# A helical minibinder against a DUF1415 domain-containing protein

## The starting interface

The starting design is a 63-residue binder whose two helices lie against a helical face of the target, a DUF1415 domain-containing protein. Every structure and binding effect described here comes from computation, with nothing measured.

Target sequence: MPERPLDADVIAMTRAWVARFVVARNICPFAGREVRRDTIRHALVRGDDPQVMLHALVDECRRLDAEPAIDTTLMILPDGMSDFEDYLDLLNVAEALLEAEGYAGIYQLASFHPEYVFAGAPAEDPANYTNRSPWPMWHLLRETSVEAAVAAYPDPESIPERNVDALREAGHAVLAEEWAACRAVRADE

Starting binder: MKYFKRFYDEIYDELWEYVDEELEKNYKNFDSEERLEVLIELMLEFLKKVRLYSREERYKFFI

Backbone model:
């Protein structure tokens, strides 16, 4: 049994999770448009070297500068960030690096991790599934896109509460099965 | 006021000062890619130092 899935399979699992979970359960009401337009870049960063991951972040920011056709980027970190505390520590460094490189107010990061736990929540809270991606990743967002999405949605501040309520109603067992099904997806060859 | 966010906000002010001093002092003549590589290295070395402290000790690190 391979412990290191193929690049195409990792991307397929992530695409399945976005479509079958994030969009289908309306976790992010804005994601459906990006899926339909096929404007989400999946940037896979192999290896466990944080320096490579942080350099890749700057490279992906430069790509967004050059390629307006990319609405948003999912940087997938499958090999080195399995520990959630390590992931959060590096995320904080990544956010500081964006500021140092002059990207504050231009791009931002959203956090996703298989072991995601919201501050103050128990690990078994079904609400944690709003951010439980199949692989650790940084969601690199254009500030202008976030602003436009918030302005277009009538009550954006209610989204977290609606997600919490819906996921707790579905329950941990159902969500864990859906999550595992996304991890079982393989690229068509 | 969350401990995690406040702690990292405070250590990042010290990180910036450290990194700026090192880049100006020792790496002034590096091109932009070389400076990026050094910047990342310095930030990761600083993170290693932060990780040597317990969560409670980290809280006290910045007055």
């Amino acid at each position: 049994m391979p412990e290191r899935p193929l690049d195409a399979d990792v991307i397929a699992m992530t695409r399945a999770w976005v479509a079958r979970f994030v969009v289908a359960r309306n976790i992010c009401p804005f994601a459906g448009r990006e899926v339909r337009r096929d404007t989400i870049r999946h940037a896979l960063v192999r290896g466990d070297d944080p320096q490579v991951m942080l350099h890749a972040l700057v490279d992906e920011c430069r790509r967004l500068d050059a390629e307006p056709a990319i609405d948003t980027t999912l940087m997938i970190l499958p090999d080195g960030m399995s520990d959630f505390e390590d992931y959060l520590d590096l995320l904080n460094v990544a956010e500081a690096l964006l500021e140092a490189e002059g990207y504050a107010g231009i791009y931002q990061l959203a956090s996703f991790h298989p072991e995601y736990v919201f501050a103050g929540a128990p690990a078994e809270d079904p609400a944690n599934y709003t951010n439980r991606s199949p692989w650790p990743m940084w969601h690199l967002l254009r500030e202008t896109s976030v602003e436009a999405a918030v302005a277009a949605y009538p009550d954006p501040e209610s989204i977290p509460e609606r997600n919490v309520d819906a996921l707790r109603e579905a329950g941990h067992a159902v969500l864990a099965e859906e999550w595992a099904a996304c991890r079982a997806v393989r690229a068509d060859e | 006021m969350k401990y995690f966010k406040r702690f990292y906000d405070e250590i990042y002010d010290e990180l910036w000062e450290y990194v700026d001093e090192e880049l100006e002092k020792n790496y002034k003549n590096f091109d932009s890619e070389e400076r990026l590589e050094v910047l990342i290295e310095l930030m990761l070395e600083f993170l290693k130092k932060v990780r040597l402290y317990s969560r409670e000790e980290r809280y006290k690190f910045f007055i």

Binder helix 2 makes most of the contacts. Its Leu36, Leu39, Ile40, Met43, Leu44 and Leu47 cover a largely hydrophobic strip that includes target Leu54, Val58, Val93 and Leu97. At one end, binder Glu33 hydrogen-bonds to target His55 and pairs with Arg62, while the backbone of binder Glu37 bonds to target Gln51. At the other, binder Arg51 forms salt bridges with target Asp86 and Asp89. Helix 1 adds Tyr8, Tyr12 and Trp16 along target Asp89, Asn92, Ala96 and Ala100.

Each round mutates the binder and is judged against the working design, the best one so far.

## The edges of the hydrophobic strip

Round 1 combines Val38Lys, Arg51Gln and Phe62Met, which are predicted to stabilize the complex. Binder position 51 gives up both salt bridges, but the glutamine still rests against target Asp89 and hydrogen-bonds to it. Binder Tyr8 loses its own bond to that aspartate, and positions 38 and 62 have no lasting target contact before or after. These contacts do not explain the gain, and no single mutation can take credit. All three enter the working design.

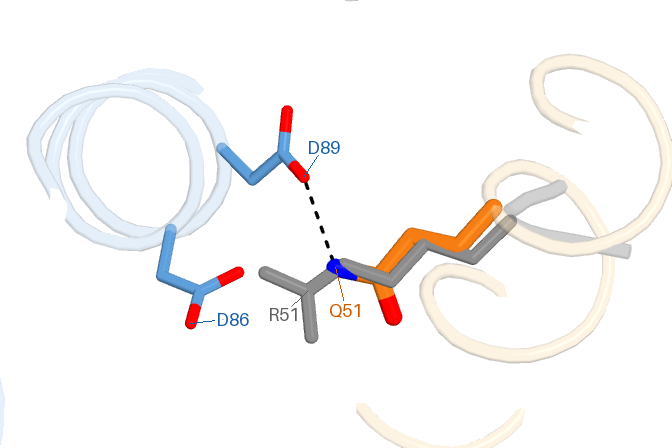
Arg51Gln beside target Asp86 and Asp89, with the old side chain in gray, the new one in orange and target residues in blue. Each close-up shows one of several predicted models, with close polar atoms joined by dashes; the description keeps to bonds found in a majority of the models.

In round 2, Leu36Val with Gln51Met is predicted to destabilize the complex strongly. Binder Leu36 spans target His55, Val58 and Glu101, whereas the shorter valine reaches only Val58. Methionine cannot replace the glutamine's hydrogen bond and only grazes target Asp89. Either loss could outweigh the new contact between binder Leu39 and target Ala100, and the pair is dropped.

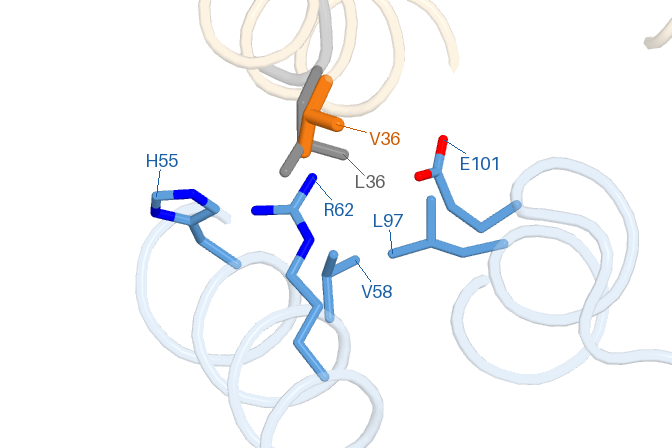
Leu36Val among target His55, Val58 and Glu101.

Round 3 brings Met1Tyr, Phe4Leu and Tyr12Pro, and the predicted effect is destabilizing. The new Tyr1 merely brushes target Phe118. Binder position 4 loses its packing against target Asn92, and position 12 loses the hydrogen bond it makes to target Glu99 in the working design. Proline, lacking a backbone NH, may also disrupt helix 1. None is kept.

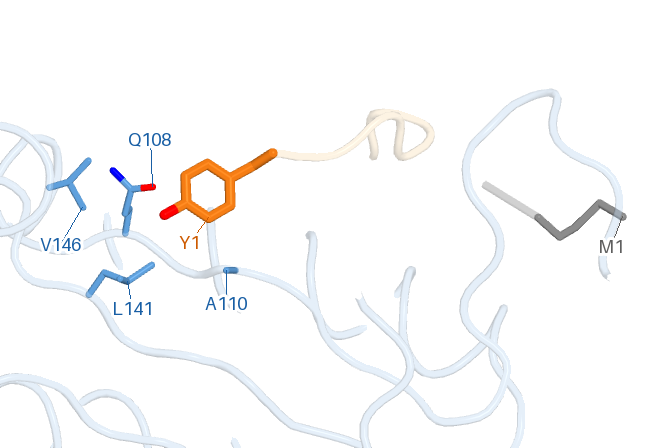
Met1Tyr near target Gln108, Ala110, Leu141 and Val146, with the old binder overlaid on the new pose.

## Around target Gln51 and His55

Round 4 pairs Phe4His with Leu36Gln and is predicted to destabilize the complex. The histidine lies against target Leu88 instead of Asn92. The glutamine gains a hydrogen bond to target Glu101 but leaves His55. As the binder shifts, its Arg55 pairs with target Glu85, while its Glu33 loses both polar links and its Glu37 loses the backbone bond to target Gln51. The new bonds apparently do not repay the old, so the working design stands.

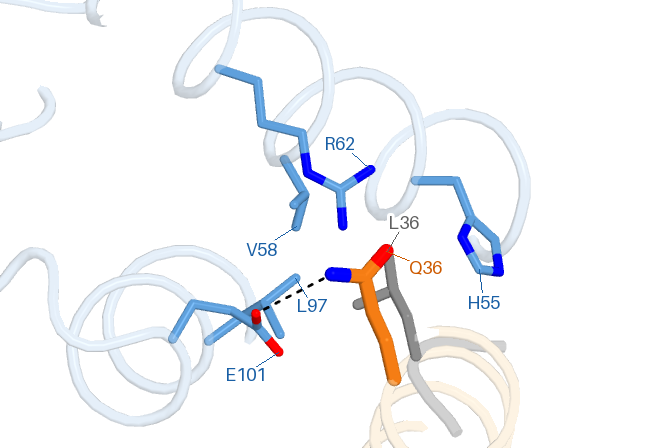
Leu36Gln with target His55, Val58, Arg62 and Glu101.

Leu36Met and Glu41Leu, in round 5, also give a predicted destabilization. Methionine retains all three of the leucine's partners, and binder Leu41 packs against target Gln51, which the glutamate hardly reached. However, the pose moves, and binder Glu37 loses its hydrogen bonds to target Gln51 and His55. Extra packing seems a poor trade for that network, and both mutations are discarded.

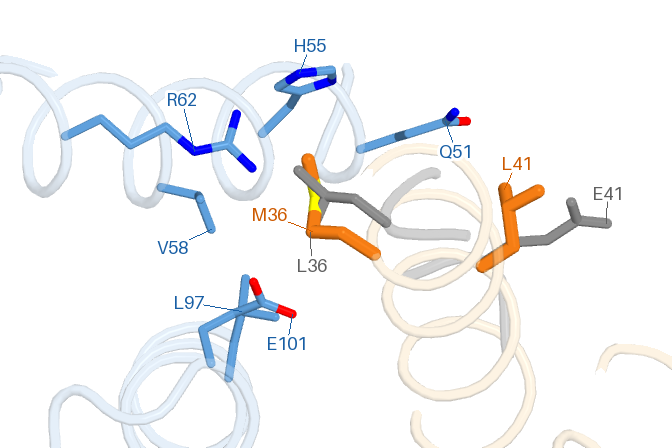
Leu36Met and Glu41Leu near target Gln51, His55, Val58 and Glu101.

For round 6, Lys5Thr and Ile40Tyr are predicted to destabilize the complex severely. No reliable binding arrangement emerges, so the new contacts are unknown. Binder Lys5 has no regular partner, whereas Ile40 sits among target Gln51, Leu54, His55 and Leu97. A bulky ring in that enclosed spot is the likelier cause, though it is not tested alone. Neither is retained.

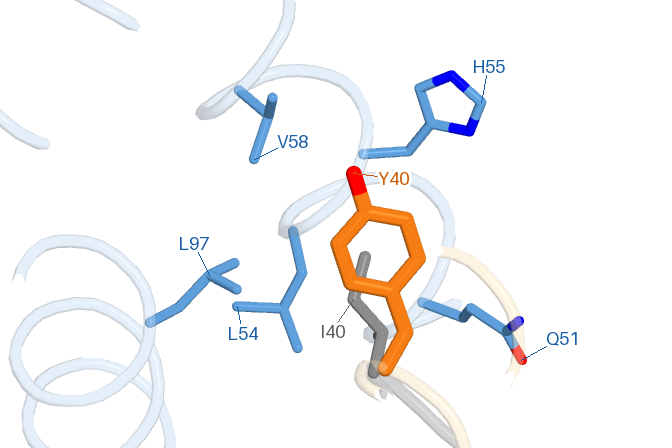
Ile40Tyr amid target Gln51, Leu54, His55 and Leu97.

Round 7 introduces Phe4Leu, Tyr8Phe and Leu44Tyr, a set predicted to destabilize the complex. Binder position 4 trades target Asn92 for a glancing touch on Ala119, and position 8 remains without a partner. Binder Tyr44 keeps target Pro50 and Gln51 but misses Leu54, suggesting that the ring fits less well than leucine. The binder shifts, breaking hydrogen bonds from its Glu33 to target His55 and its Glu37 to target Gln51. The set is rejected.

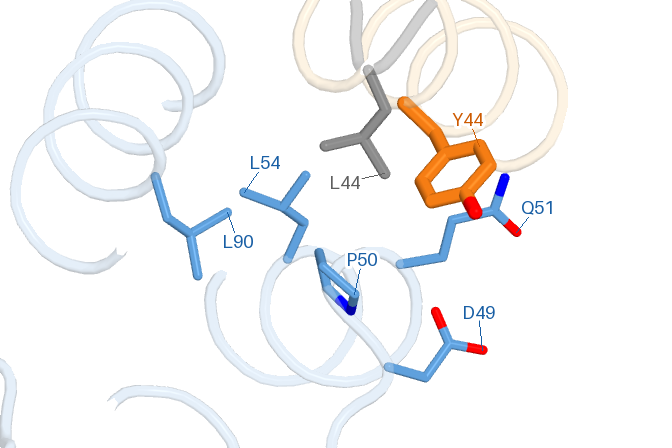
Leu44Tyr beside target Pro50, Gln51 and Leu54.

Round 8 tests Leu36Tyr alone, and the complex is predicted to be destabilized. Tyrosine keeps the packing on target His55, Val58 and Glu101 and adds a hydrogen bond to His55. Farther away, binder Phe4, Leu47 and Arg58 gain contacts with target Leu88, Leu90 and Asp89, respectively. Yet binder Glu33 loses its links to target His55 and Arg62, and the Glu37 backbone bond disappears. The larger side chain seems to displace its polar neighbors, so leucine stays.

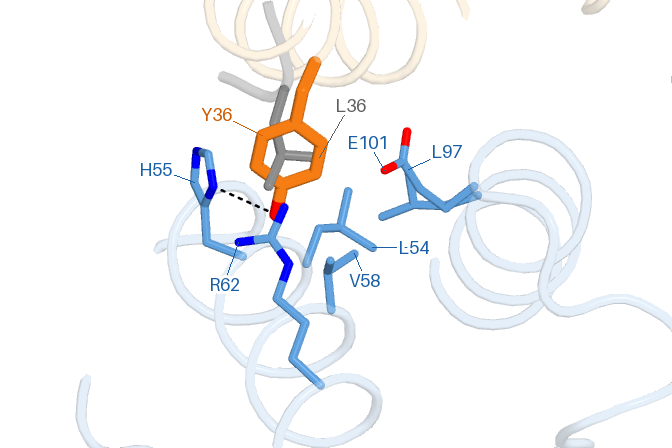
Leu36Tyr against target His55, Val58, Arg62 and Glu101.

## Beside target Glu101

Round 9 makes Leu15Met and Leu39Arg, which together are predicted to stabilize the complex. Binder position 15 has no sustained target contact in either form. Arg39 preserves the leucine's packing on target Leu97, extends it to Ala100 and forms a salt bridge with Glu101. A long aliphatic stem with a positive tip suits this boundary between nonpolar and acidic surface, making arginine the probable, though unproven, contributor. Binder Arg55 also engages target Glu85, while binder Tyr12 releases target Glu99. Both mutations join the working design.

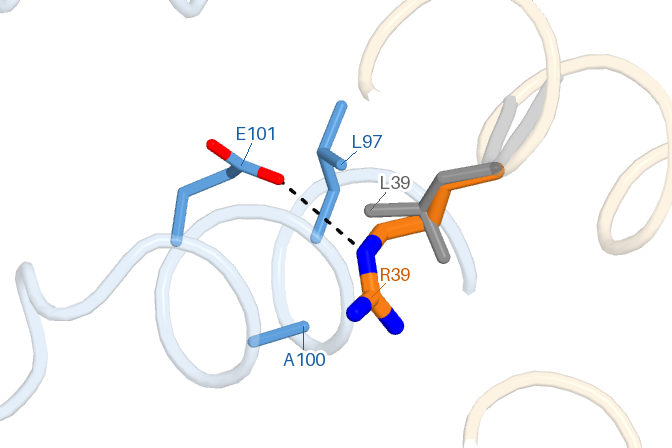
Leu39Arg alongside target Leu97, Ala100 and Glu101.

With Leu36Glu and Glu41Tyr in round 10 comes a large predicted destabilization. Binder Glu36 pairs with target Arg62, but it leaves His55 and Val58 and puts a negative charge next to Glu101. Binder Glu33 loses its two polar links, perhaps through competition for that arginine, and the Glu37 backbone bond goes too. Binder Tyr41, like the glutamate before it, scarcely meets target Gln51. The pair is set aside.

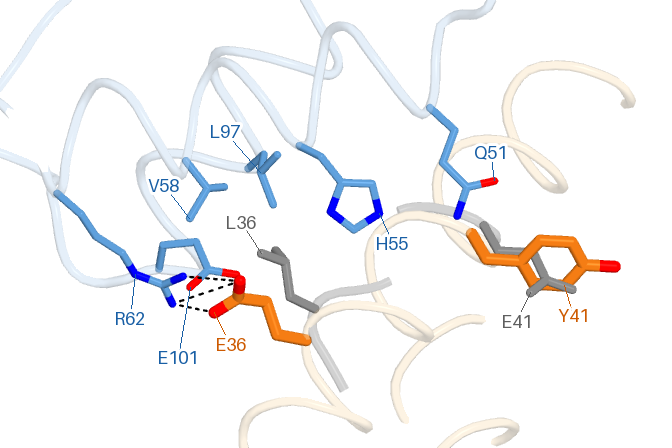
Leu36Glu and Glu41Tyr near target Gln51, His55, Arg62 and Glu101.

Round 11, with Leu36His, Glu37Leu and Leu47Ala, is predicted to destabilize the complex greatly. The binder cannot be placed with confidence, so only the old contacts offer clues. The mutations replace the leucine over target Val58, remove the carboxylate that bonds to target Gln51 and His55, and shorten the side chain covering target Asp89 and Val93. Their shares cannot be separated, and none goes forward.

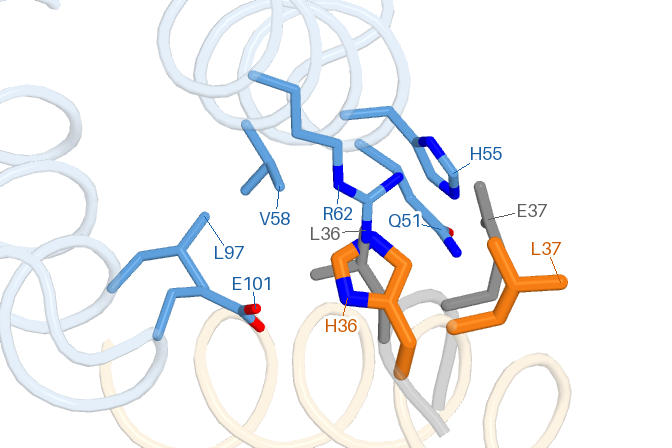
Leu36His and Glu37Leu near target Gln51, His55, Val58 and Glu101.

## Helix 1 and the length of helix 2

In round 12, Tyr8Met is predicted to leave the stability of the complex essentially unchanged. Neither side chain holds a contact with the target. Binder Arg55 lets go of target Glu85 at no evident cost, which suggests that this salt bridge contributes little. The working design keeps Tyr8.

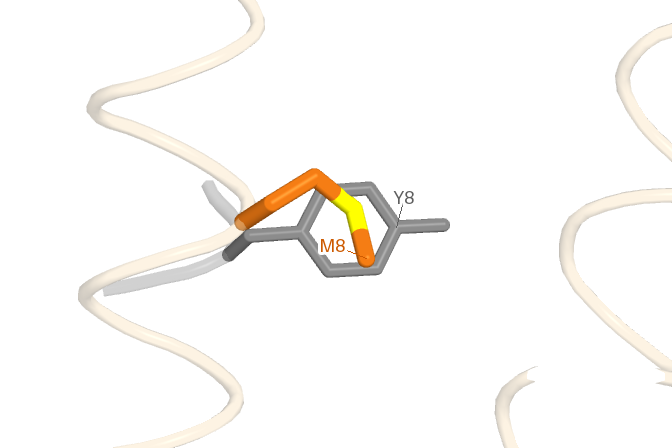
Tyr8Met, with no target residue near enough to be drawn.

Round 13 groups Trp16Phe, Arg39Tyr and Glu41Thr, and is predicted to destabilize the complex sharply. Binder Phe16 adds target Glu99 and Ala100 to the tryptophan's contact with Ala96, and binder Thr41 gains a hydrogen bond to target Gln51. Binder Tyr39, however, keeps only target Ala100, losing Leu97 and the Glu101 salt bridge. That loss is the most plausible cause, and all three are dropped.

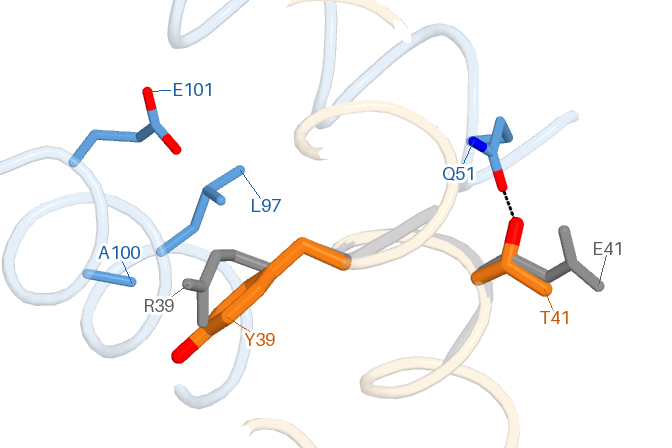
Arg39Tyr and Glu41Thr with target Gln51, Leu97, Ala100 and Glu101.

Glu33Asp, Ile40Leu and Arg55Asn make up round 14, where the predicted destabilization is again large. The shorter Asp33 still pairs with target Arg62 but no longer bonds to His55. Binder Asn55 loses the arginine's salt bridges to target Glu85 and Asp89. Leu40 has the same four partners as isoleucine, yet binder Leu36 slips off target Glu101 and binder Arg39 off target Leu97 and Ala100. The different branching may unsettle these neighbors, although all three mutations are suspects. None is adopted.

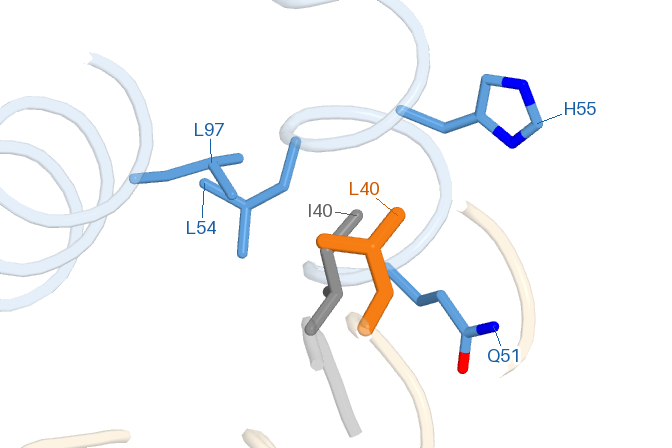
Ile40Leu among target Gln51, Leu54, His55 and Leu97.

Round 15 applies Glu41Asn, Leu47Met and Arg58Asn, which are predicted to destabilize the complex. Binder position 41 still only skims target Gln51, and position 58 loses a faint contact with target Asp89. Met47 adds target Leu90 to Asp89 and Val93, while binder Trp16 and Gln51 also gain packing. Once more, though, binder Glu37 loses its hydrogen bonds to target Gln51 and His55, which may matter more. The working design is unchanged.

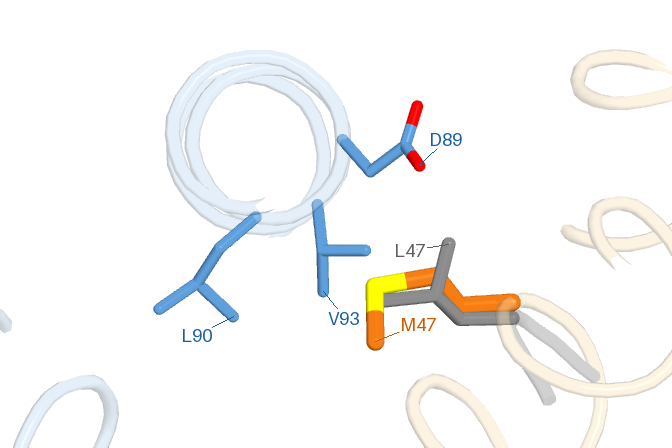
Leu47Met beside target Asp89, Leu90 and Val93.

Tyr59Arg, in round 16, is predicted neither to stabilize nor to destabilize the complex appreciably. The added charge finds no regular partner on the target, just as the tyrosine had none. The link from binder Arg55 to target Glu85 again vanishes without apparent penalty. Tyr59 remains.

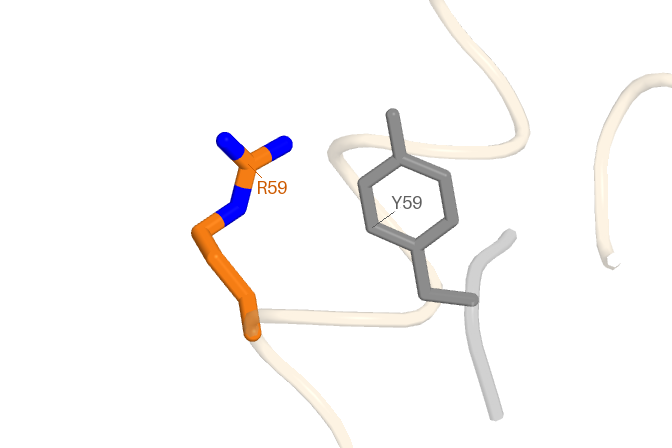
Tyr59Arg, with the old binder overlaid on the new pose and no target residue within drawing range.

Round 17 makes the single mutation Trp16Asn, which is predicted to stabilize the complex. Tryptophan rests on target Ala96, whereas the small amide hydrogen-bonds to that residue's backbone, a specific link that may suit this spot better than bulk. Binder Gln51 also regains packing on target Asp89. The gain comes even though binder Asp13 approaches the like-charged target Glu99 and binder Arg55 stops packing on target Glu85. Asn16 is kept.

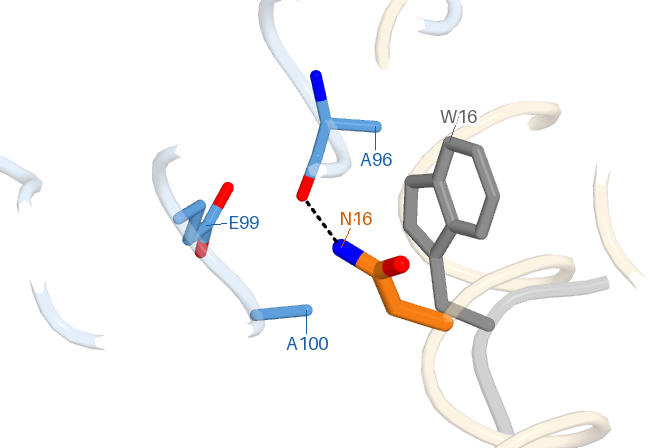
Trp16Asn next to target Ala96, Glu99 and Ala100.

## The interface as a whole

The best design is that of round 17, carrying Leu15Met, Trp16Asn, Val38Lys, Leu39Arg, Arg51Gln and Phe62Met. Its interface is modelled with confidence, and it is predicted to form a much more stable complex than the starting design.

Final binder: MKYFKRFYDEIYDEMNEYVDEELEKNYKNFDSEERLEKRIELMLEFLKKVQLYSREERYKFMI

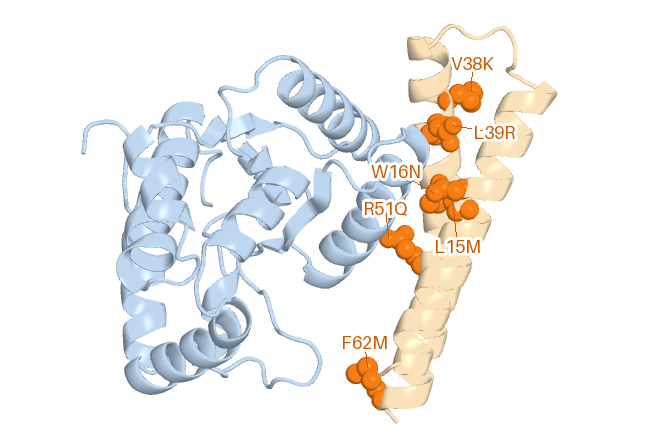
The whole final complex, with the target in pale blue, the binder in pale orange and side chains that differ from the start as orange spheres.

The predictions favor a row of medium-sized nonpolar side chains on binder helix 2: Leu36, Ile40, Met43, Leu44 and Leu47, covering target Leu54, Val58, Val93 and Leu97. Every design replacing Leu36 fares worse, though only tyrosine is tested alone, and Met43 is never varied.

Around that row, they favor well-placed polar groups. Binder Glu33 and Glu37 hold target Arg62, His55 and Gln51, and Arg39 reaches across target Leu97 to Glu101. Binder Gln51 and Arg58 meet target Asp89. On helix 1, Tyr12 covers target Asn92, Val93 and Ala96, and Asn16 bonds to the Ala96 backbone. Binder positions 8 and 59 appear tolerant.

The predictions argue against tyrosine at binder position 36 and, less directly, against rings at 39, 40 or 44, proline in helix 1 and an acid at 36 beside target Glu101. Above all, they disfavor extra contacts gained at the expense of the hydrogen bonds to target Gln51 and His55.